# Recognizing an exposed strand on ribosomal RNA small subunit methyltransferase I

An exposed β-strand poses a chemical problem in two parts. Its backbone offers hydrogen bonds that water already satisfies, so a partner must replace those bonds while also fitting the side chains nearby. On ribosomal RNA small subunit methyltransferase I from Acetobacteraceae, those side chains mix hydrocarbon, hydroxyl groups and positive charge.

The target sequence is: MPTGQLVLVATPIGNLADISTRALDALRDANAILCEDTRVTTKLIRHYGISNTLLPVHDHNEQSRLPSLLARLHNGETLALVSDAGTPIVSDPGYRLVRAAIEAGISVTSTPGANAAVTALCLSGLPPIPFMFLGFPPRGEARKHSFATLRATEQAGLSATLIWYESPRRLCETLQDLQDVFGSHRPAAVGRELTKHFEEMIRGTLEELAEHFNENAPRGEITLLIGPSPEEDTGAHDLDQLLLEALSKHSVKDAASLVAGIVNLPKRTVYSRALELSKK

The starting design, a 65-residue minibinder, is: EMKRITIQVEIDEEDGNKAWVDFQLDDILPVVLIDISQMTDDDFRERVFEIAEEFAAKQGYKFIR

Backbone model:
């Protein structure tokens, strides 16, 4: 007998007018709507006049619900999967279900729509290709370690716009850690309240954004972006080029001090390299 | 073995001829919009119990009121 279908349904990220007709049909016609928070999804479907049964699927119950959900799909039911906002599974539960449905040969399709990361990218003025969406930064020291790993990856050749979601309470701390790792002059952007009436896109360097949000407490949902490093032009070979130019006019000490003010490296590292270069 | 269905009713904000009814059994939540324009209070109550009975049966329970 024909198996059913799992439909991934994108919902609005802040403007209820953004939902597609196909998304509405999927929510209306599904045998059940799988959602993260039933209260959030109740408000959504009530707005559109949709009657349906909501089943919560979140990190704590997704695995245990898989057998029953797969059985319903095998029995020919259509299940719609939503997140609290935007495109499901991107930063939400549901990935295990999608994997299991695919492995079982069950049709998986979508009604595409809003996604805050892609929307912010398009509005940011930062290079769109390539980009990496990194979810929420970890907390505490894990955050700094995560940023250091990304910086090392850039030094190995990655040139991409990096995108996170962040809470307003954590934004200022995160901007400071980003400055410490990626440099104060890194191009960046912060999107707030995307698709809403007072949508805001703040563009500048990390330093400029940090100053802005120190004076204007952030509110609402945050998408944070940094562009590729302009400082990659001052990598190891760029450091040597700058030092050789400075050494033609200055002592080792003065050349190292001058160049250290230009590059984002420890003075000891710059001095050591300057000394090496001066011997030839 | 004996479980409760919590039923919450709210008149639609934009159309007073319609009511939203939420049925909660465990973590499963049917959300139903009912046109009440031609219903007495008794008609509405009977319709709600019919839906609750269908919902309970679907979950393997006998509805008791």
């Amino acid at each position: 007998m024909p198996t059913g279908q799992l439909v991934l349904v994108a919902t609005p990220i802040g403007n209820l007018a953004d939902i597609s007709t196909r998304a509405l049909d999927a929510l209306r016609d599904a045998n059940a709507i799988l959602c993260e928070d039933t209260r959030v999804t109740t408000k959504l479907i009530r707005h559109y006049g949709i009657s349906n049964t909501l089943l919560p699927v979140h990190d704590h119950n997704e695995q245990s619900r898989l057998p029953s959900l797969l059985a319903r799909l095998h029995n020919g039911e259509t299940l719609a999967l939503v997140s609290d906002a935007g495109t499901p599974i991107v930063s939400d539960p549901g990935y295990r279900l999608v994997r299991a449905a695919i492995e079982a040969g069950i049709s998986v399709t979508s009604t595409p729509g809003a996604n805050a990361a892609v929307t912010a990218l398009c509005l940011s003025g930062l290079p769109p290709i390539p980009f990496m969406f990194l979810g929420f930064p970890p907390r505490g020291e894990a955050r700094k370690h995560s940023f250091a790993t990304l910086r090392a990856t850039e030094q190995a050749g990655l040139s991409a716009t990096l995108i996170w979601y962040e809470s307003p309470r954590r934004l200022c701390e995160t901007l400071q850690d980003l400055q410490d790792v990626f440099g104060s002059h890194r191009p960046a952007a912060v999107g707030r309240e995307l698709t809403k009436h007072f949508e805001e896109m703040i563009r500048g360097t990390l330093e400029e954004l940090a100053e802005h949000f120190n004076e204007n407490a952030p509110r609402g949902e945050i998408t944070l972006l940094i562009g590729p490093s302009p400082e990659e032009d001052t990598g190891a070979h760029d450091l040597d080029q700058l030092l050789l130019e400075a050494l033609s006019k200055h002592s080792v000490k003065d050349a190292a001090s001058l160049v250290a003010g230009i590059v984002n490296l420890p003075k000891r590292t710059v001095y050591s390299r300057a000394l090496e270069l001066s011997k030839k | 073995e004996m479980k409760r269905i919590t039923i919450q009713v709210e008149i639609d904000e934009e159309d007073g001829n319609k009511a939203w009814v939420d049925f909660q059994l465990d973590d499963i939540l049917p959300v139903v919009l009912i046109d009440i324009s031609q219903m007495t209070d008794d008609d509405f109550r009977e319709r709600v119990f019919e839906i609750a009975e269908e919902f309970a049966a679907k979950q393997g329970y006998k509805f008791i009121r």

All structures and outcomes here come from computation, and no affinity has been measured.

The binder's third strand pairs with target Asn52 and Leu54, while its second strand faces target Arg46 on an adjoining helix. Each trial mutates the incumbent, meaning the best binder design so far, and is judged against it.

## The first strand

Trial 1 makes Thr6Asp and Gln8Lys, at positions with no steady contact with the target. The pair is predicted to be beneficial and is carried forward. Neither new residue engages the target, so the contacts do not explain the gain.

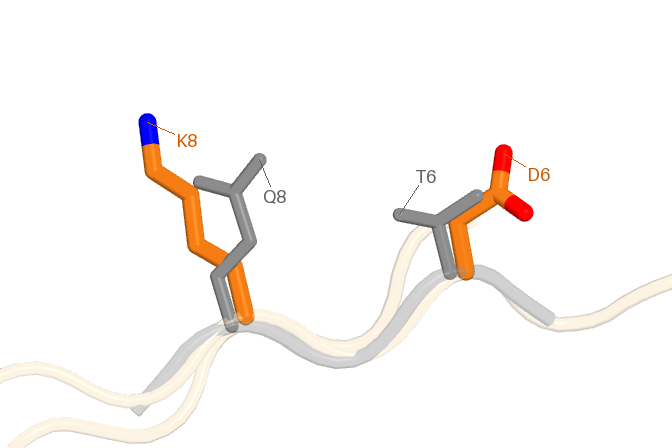
Thr6Asp and Gln8Lys, with old side chains gray and new ones orange; target residues, blue in close-ups, are too distant to appear here. The close-ups each come from a single predicted structure, whose polar contacts are dashed; the text goes by what most predictions agree on, which may be fewer bonds.

## The second and third strands

Trial 2 combines Trp20Tyr, Asp22Ser, Leu33Ser and Gln38Asp. Trp20 lies against target Arg46, Gly49 and Ile50, Asp22 forms a salt bridge with that arginine, and the Leu33 backbone bonds to target Ser51; Gln38 has no partner. Computed binding goes down, and the variant cannot be placed reliably. A smaller ring and a lost charge may both loosen the hold on Arg46.

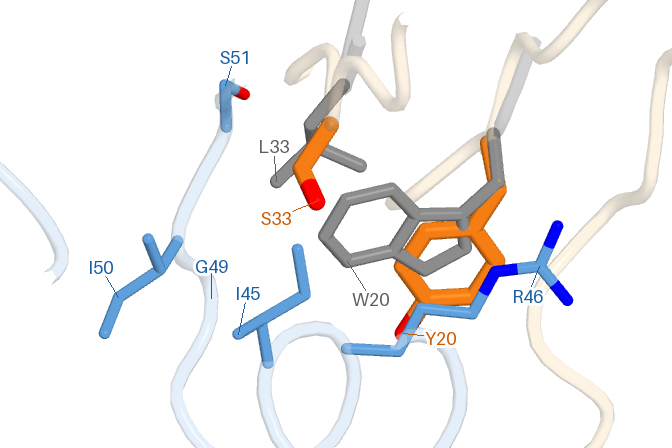
Trp20Tyr and Leu33Ser beside target Arg46, Gly49, Ile50 and Ser51.

Trial 3 introduces Asp27Tyr, Ile28Tyr, Pro30Val and Val31Glu. Asp27 touches target Pro56 and pairs with target Arg65, Ile28 meets target Leu55, and Pro30 meets target Thr53. Val31 sits among target Thr42, Ile45 and Leu54. The set is predicted to be strongly deleterious, leaving no dependable binding geometry. Removing a salt bridge and pushing a carboxylate into a largely nonpolar patch are both plausible causes.

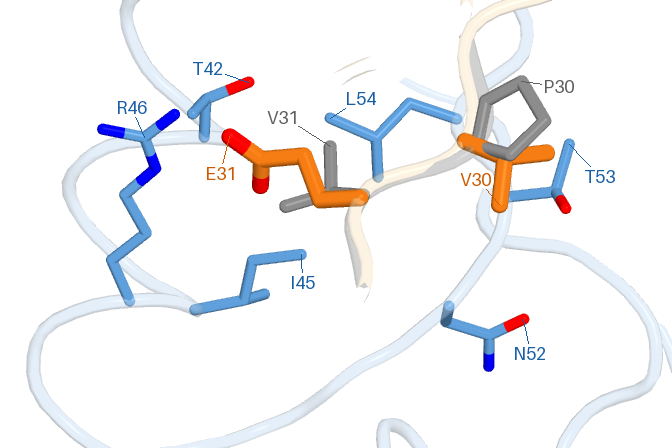
Val31Glu and Pro30Val, laid onto the incumbent's pose, near target Thr42, Ile45, Thr53 and Leu54.

In trial 4, Ile28Phe alters the contact with target Leu55, and Val31Gln alters the one around target Ile45. Computed binding falls steeply, and the docking becomes uncertain. Both mutations remove β-branched residues, which favor strand geometry, so backbone shape may suffer along with packing.

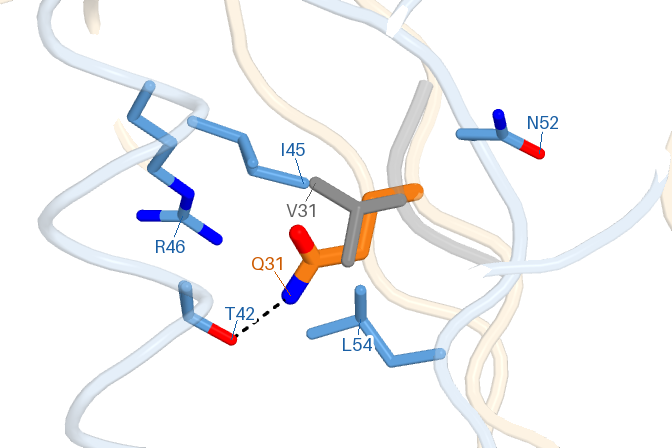
Val31Gln near target Thr42, Ile45 and Leu54.

Trial 5 pairs Trp20Asp with Asp27Val, replacing the ring against target Arg46 and the carboxylate at target Arg65. This is expected to hurt badly, and no trustworthy arrangement emerges. Aspartate cannot cover the surface that an indole does, and valine cannot form a salt bridge; either loss could contribute.

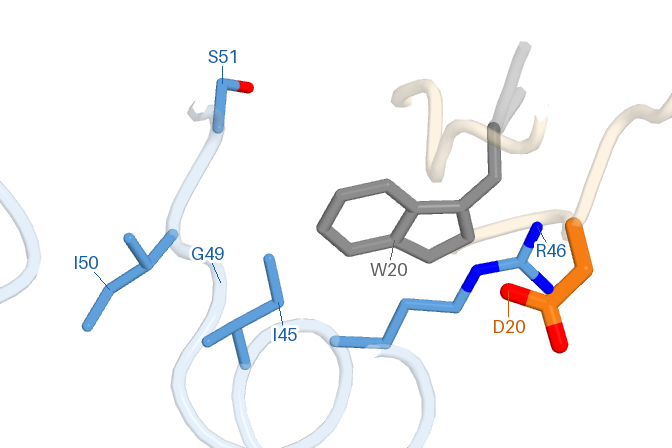
Trp20Asp, laid onto the incumbent's pose, beside target Arg46, Gly49 and Ile50.

Trial 6 makes Trp20Tyr and Val31Tyr, whose original residues touch target Arg46 and Ile45, respectively. The pair is predicted to diminish binding greatly, with no reliable model of the complex. Tyrosine may be too small to stand in for tryptophan and too bulky to stand in for valine.

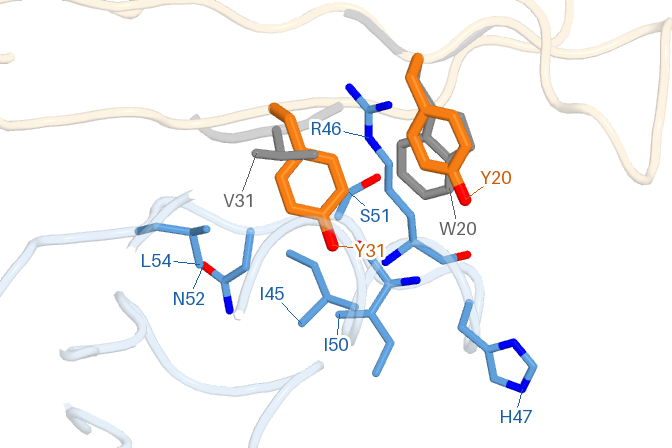
Val31Tyr and Trp20Tyr, laid onto the incumbent's pose, near target Ile45, Arg46, Ile50 and Leu54.

Trial 7 joins Val31Gln, at the patch around target Ile45, to Val32Thr, where the valine only grazes target Ser51. Computed binding drops sharply, and the binder's placement is unresolved. Two unfavorable variants now share Gln31, which suggests that a long polar side chain suits this patch poorly, although neither isolates it.

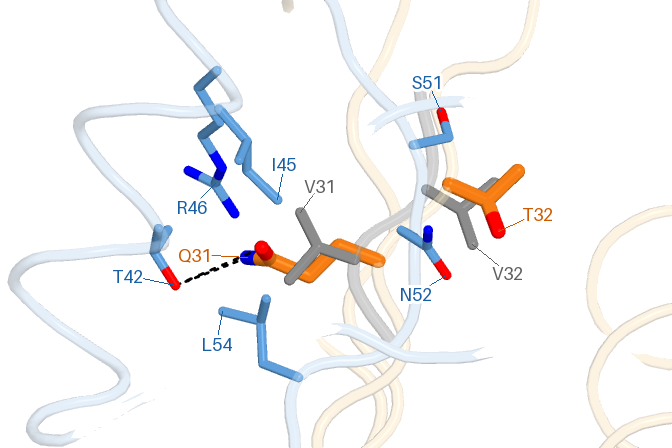
Val31Gln and Val32Thr near target Ile45, Ser51, Asn52 and Leu54.

Trial 8 brings Ile5Val, Pro30His and Phe63Gln. Pro30 rests against target Thr53, while the other two occupy loops without steady target contacts. The combination is predicted to boost binding greatly and becomes the incumbent. His30 hydrogen-bonds to Thr53, binder Leu29 gains contact with target Thr38, and binder Val31 loses contact with target Leu54. The imidazole may fit well beside the threonine, and removing proline may relax the strand, but the loop mutations could share the credit.

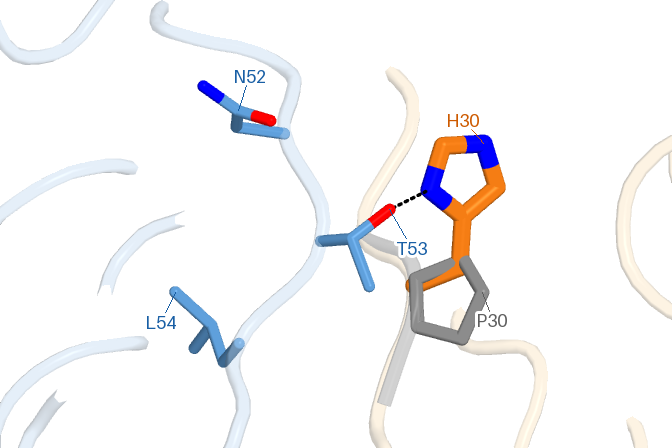
Pro30His opposite target Asn52, Thr53 and Leu54.

Trial 9 makes Glu10Ile, Leu29Arg and Val31Ile. Glu10 forms a salt bridge with target Arg46, Leu29 lies against target Thr38 and Leu54, and Val31 touches target Ile45. The result is predicted to be deleterious. Arg29 hydrogen-bonds to Thr38 but gives up packing with Leu54, and Ile31 adds contact with target Thr42. Ile10 only brushes Arg46, which also loses its bridge to binder Asp22. The new contacts apparently fail to repay these losses.

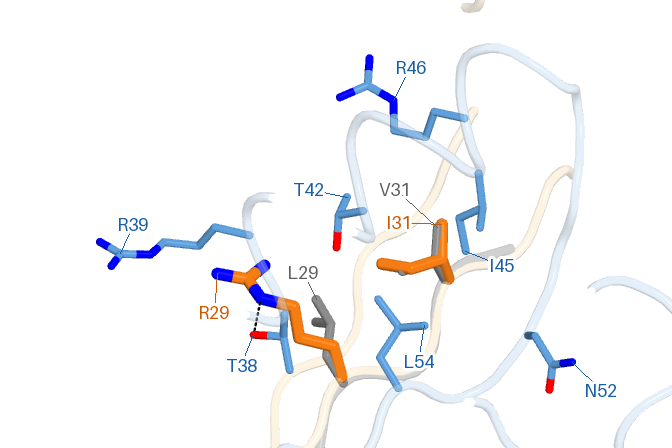
Leu29Arg and Val31Ile among target Thr38, Thr42, Ile45 and Leu54.

## The loop between the first two strands

Trial 10 makes Glu13Asp and Gly16Pro, neither at a point of steady contact. The pair is predicted to be neutral, so the incumbent stays. The new residues also lack target partners, which may be why a shorter acid and a stiffer backbone matter little here.

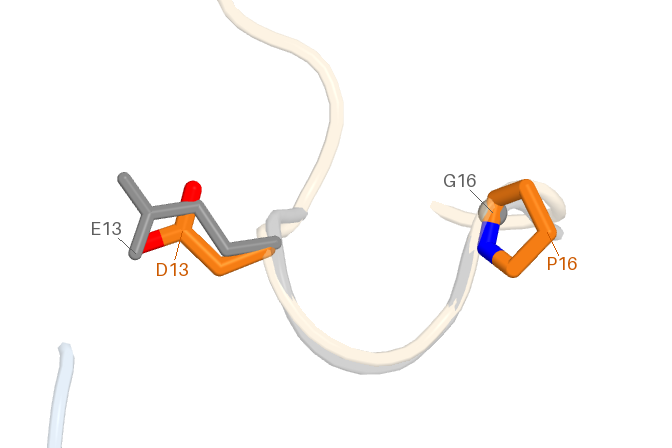
Glu13Asp and Gly16Pro, with no target residue near enough to draw.

## Side chains around the strand pairing

Trial 11 introduces Trp20Asn and Leu29Asn, replacing the residues that cover target Arg46, Gly49 and Ile50 and target Thr38 and Leu54, respectively. Computed binding goes far down. Asn20 reaches only Arg46, which loses its bridge to binder Asp22. Asn29 hydrogen-bonds to Thr38 and keeps the backbone bond to Leu54, but no longer packs against that leucine. Despite added contacts along the third strand, the loss of nonpolar coverage probably dominates.

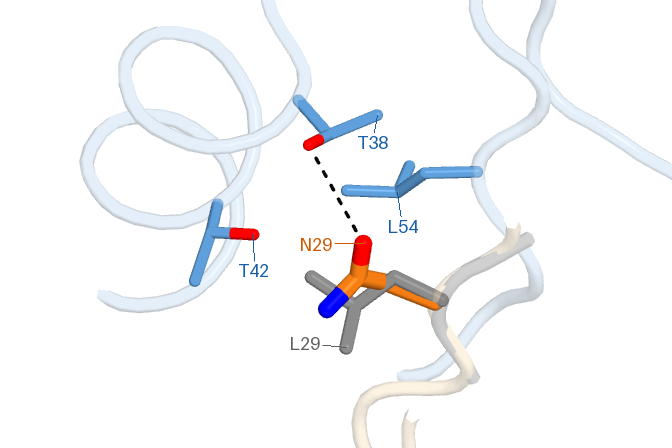
Leu29Asn beside target Thr38, Thr42 and Leu54.

In trial 12, His30Thr changes the hydrogen-bond partner of target Thr53, and Val31Thr changes the neighbor of target Ile45. Together they are expected to hurt. Thr30 still bonds to Thr53, and Thr31 keeps Ile45 while adding a hydrogen bond to target Arg46. The contacts alone do not explain the decline, though stripping water from a hydroxyl at position 31 may cost more than its bond returns.

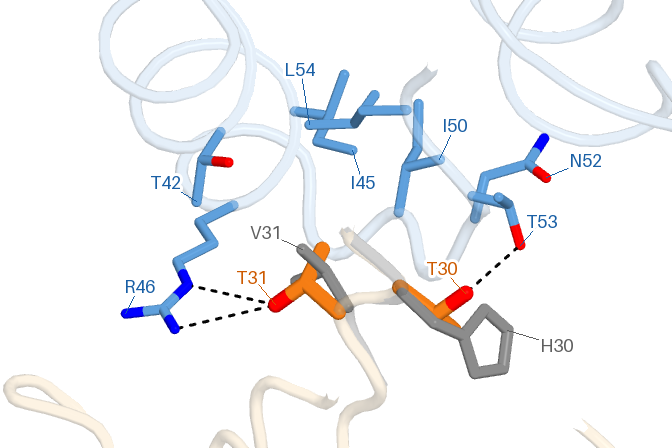
Val31Thr and His30Thr near target Ile45, Arg46, Asn52 and Thr53.

Trial 13 combines Asp22Glu, Asp27Glu, Ile28Gln and Leu29Asp. The aspartates pair with target Arg46 and Arg65, Ile28 touches target Leu55, and Leu29 touches target Thr38 and Leu54. The set is predicted to diminish binding severely. Both salt bridges survive, Gln28 still meets Leu55, and Asp29 hydrogen-bonds to Thr38. However, binder positions 27, 29 and 31 lose their packing against target Pro56, Leu54 and Ile45, with Val31 shifting to target Thr42 and Arg46. As with arginine and asparagine at position 29, a bond to Thr38 seems a poor exchange for leucine's hydrocarbon contact.

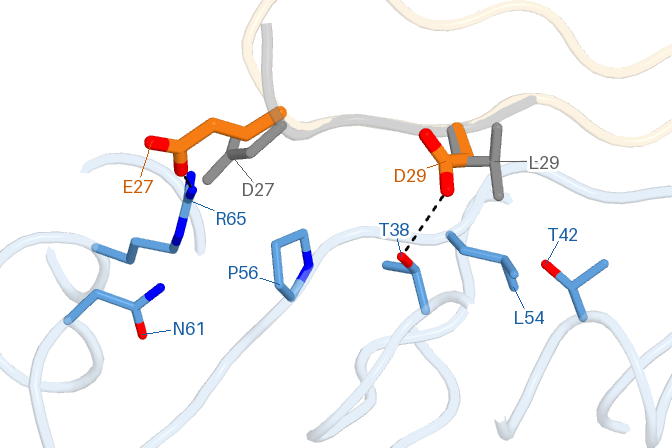
Leu29Asp and Asp27Glu near target Thr38, Leu54, Pro56 and Arg65.

## The periphery and the contacting sheet

Trial 14 makes Glu1Ser and Met2Glu at the binder's amino terminus, with Asp43Glu and Glu53Asp in its helix. None of the original residues steadily touches the target. Computed binding goes up, and all four mutations enter the incumbent. The replacements make no steady contact either, so any effect is presumably indirect.

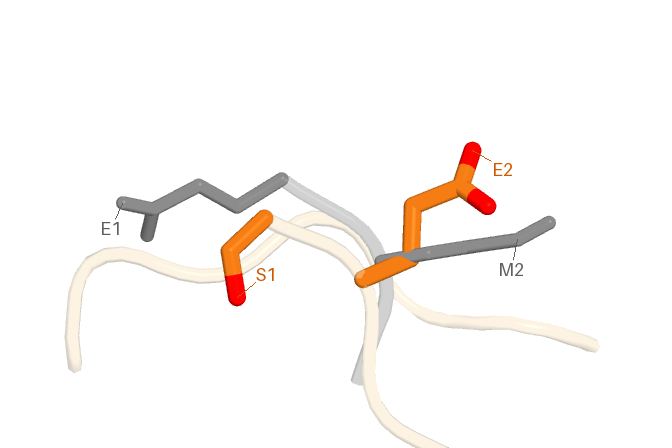
Glu1Ser and Met2Glu, with no target residue within drawing range.

Trial 15 introduces Glu2Tyr, His30Asn and Lys58Glu. Of the old residues, only His30 engages the target, through Thr53. The combination is predicted to be deleterious. Asn30 preserves the hydrogen bond, and binder Val31 gains contact with target Thr42 and Leu54. Taken with the threonine variant, this suggests that histidine offers more than a hydrogen bond, perhaps through its ring shape, although accompanying mutations cloud both comparisons.

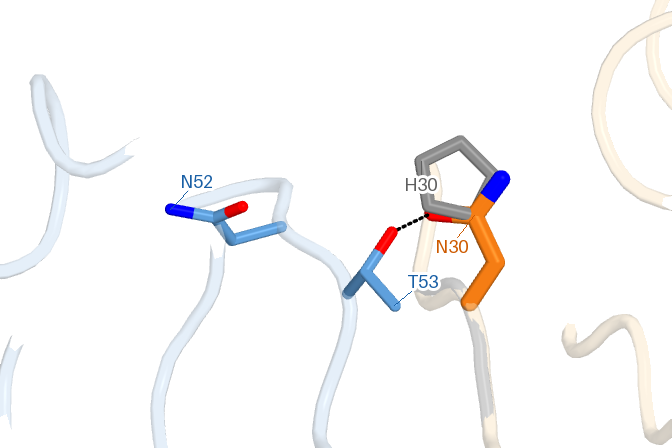
His30Asn opposite target Asn52 and Thr53.

Trial 16 pairs Trp20Tyr with Ile28Leu. Trp20 spans target Arg46, Gly49 and Ile50, while Ile28 rests on target Leu55. The change is expected to hurt greatly. Tyr20 retains only Arg46, and Leu28 touches target Thr53 as well as Leu55. Binder Leu29 loses target Thr38, while binder Val31 gains target Thr42 and Leu54. A single ring probably cannot reach from the target's helix to its loop as the indole does, though Ile28Leu may also contribute.

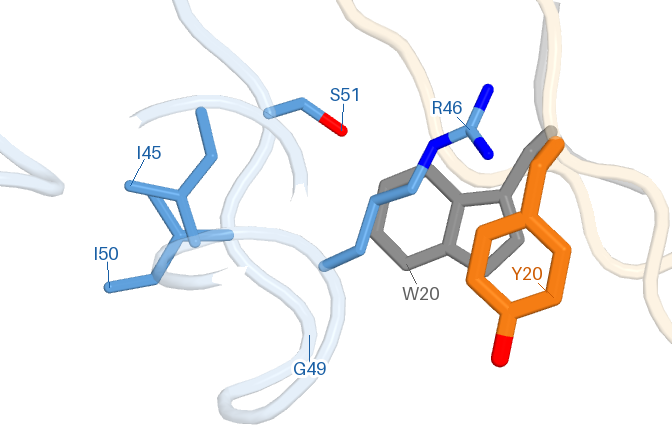
Trp20Tyr beside target Arg46, Gly49 and Ile50.

## The interface as a whole

The best design is the incumbent from trial 14, which carries Glu1Ser, Met2Glu, Ile5Val, Thr6Asp, Gln8Lys, Pro30His, Asp43Glu, Glu53Asp and Phe63Gln. Its predicted binding is far better than that of the starting design, and its interface is modelled with confidence.

Its sequence is: SEKRVDIKVEIDEEDGNKAWVDFQLDDILHVVLIDISQMTDDEFRERVFEIADEFAAKQGYKQIR

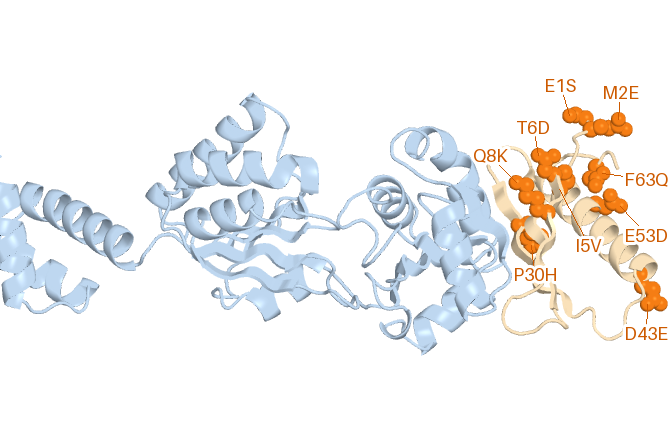
The final complex, with the target pale blue, the binder pale orange and side chains that differ from the start as orange spheres.

The predictions favor a binder strand whose backbone bonds to target Leu54, Asn52 and Ser51 through positions 29, 31 and 33. Along it, they favor nonpolar side chains of the right size: Ile28 against target Leu55, Leu29 against target Thr38 and Leu54, and a compact Val31 against target Ile45. Histidine is the preferred residue tried at position 30, opposite target Thr53. Around this strand, the broad ring of Trp20 covers target Arg46, Gly49 and Ile50, the carboxylates of Glu10 and Asp22 pair with target Arg46, and Asp27 pairs with target Arg65.

The predictions disfavor smaller residues at binder position 20, polar or charged ones at 29, polar or bulkier ones at 31, and removal of the acids facing the arginines. Because the mutations come in groups, each preference is an inference. The recurring pattern is that an added side-chain hydrogen bond does not rescue computed binding when the nonpolar residues at 29 and 31 are given up for it.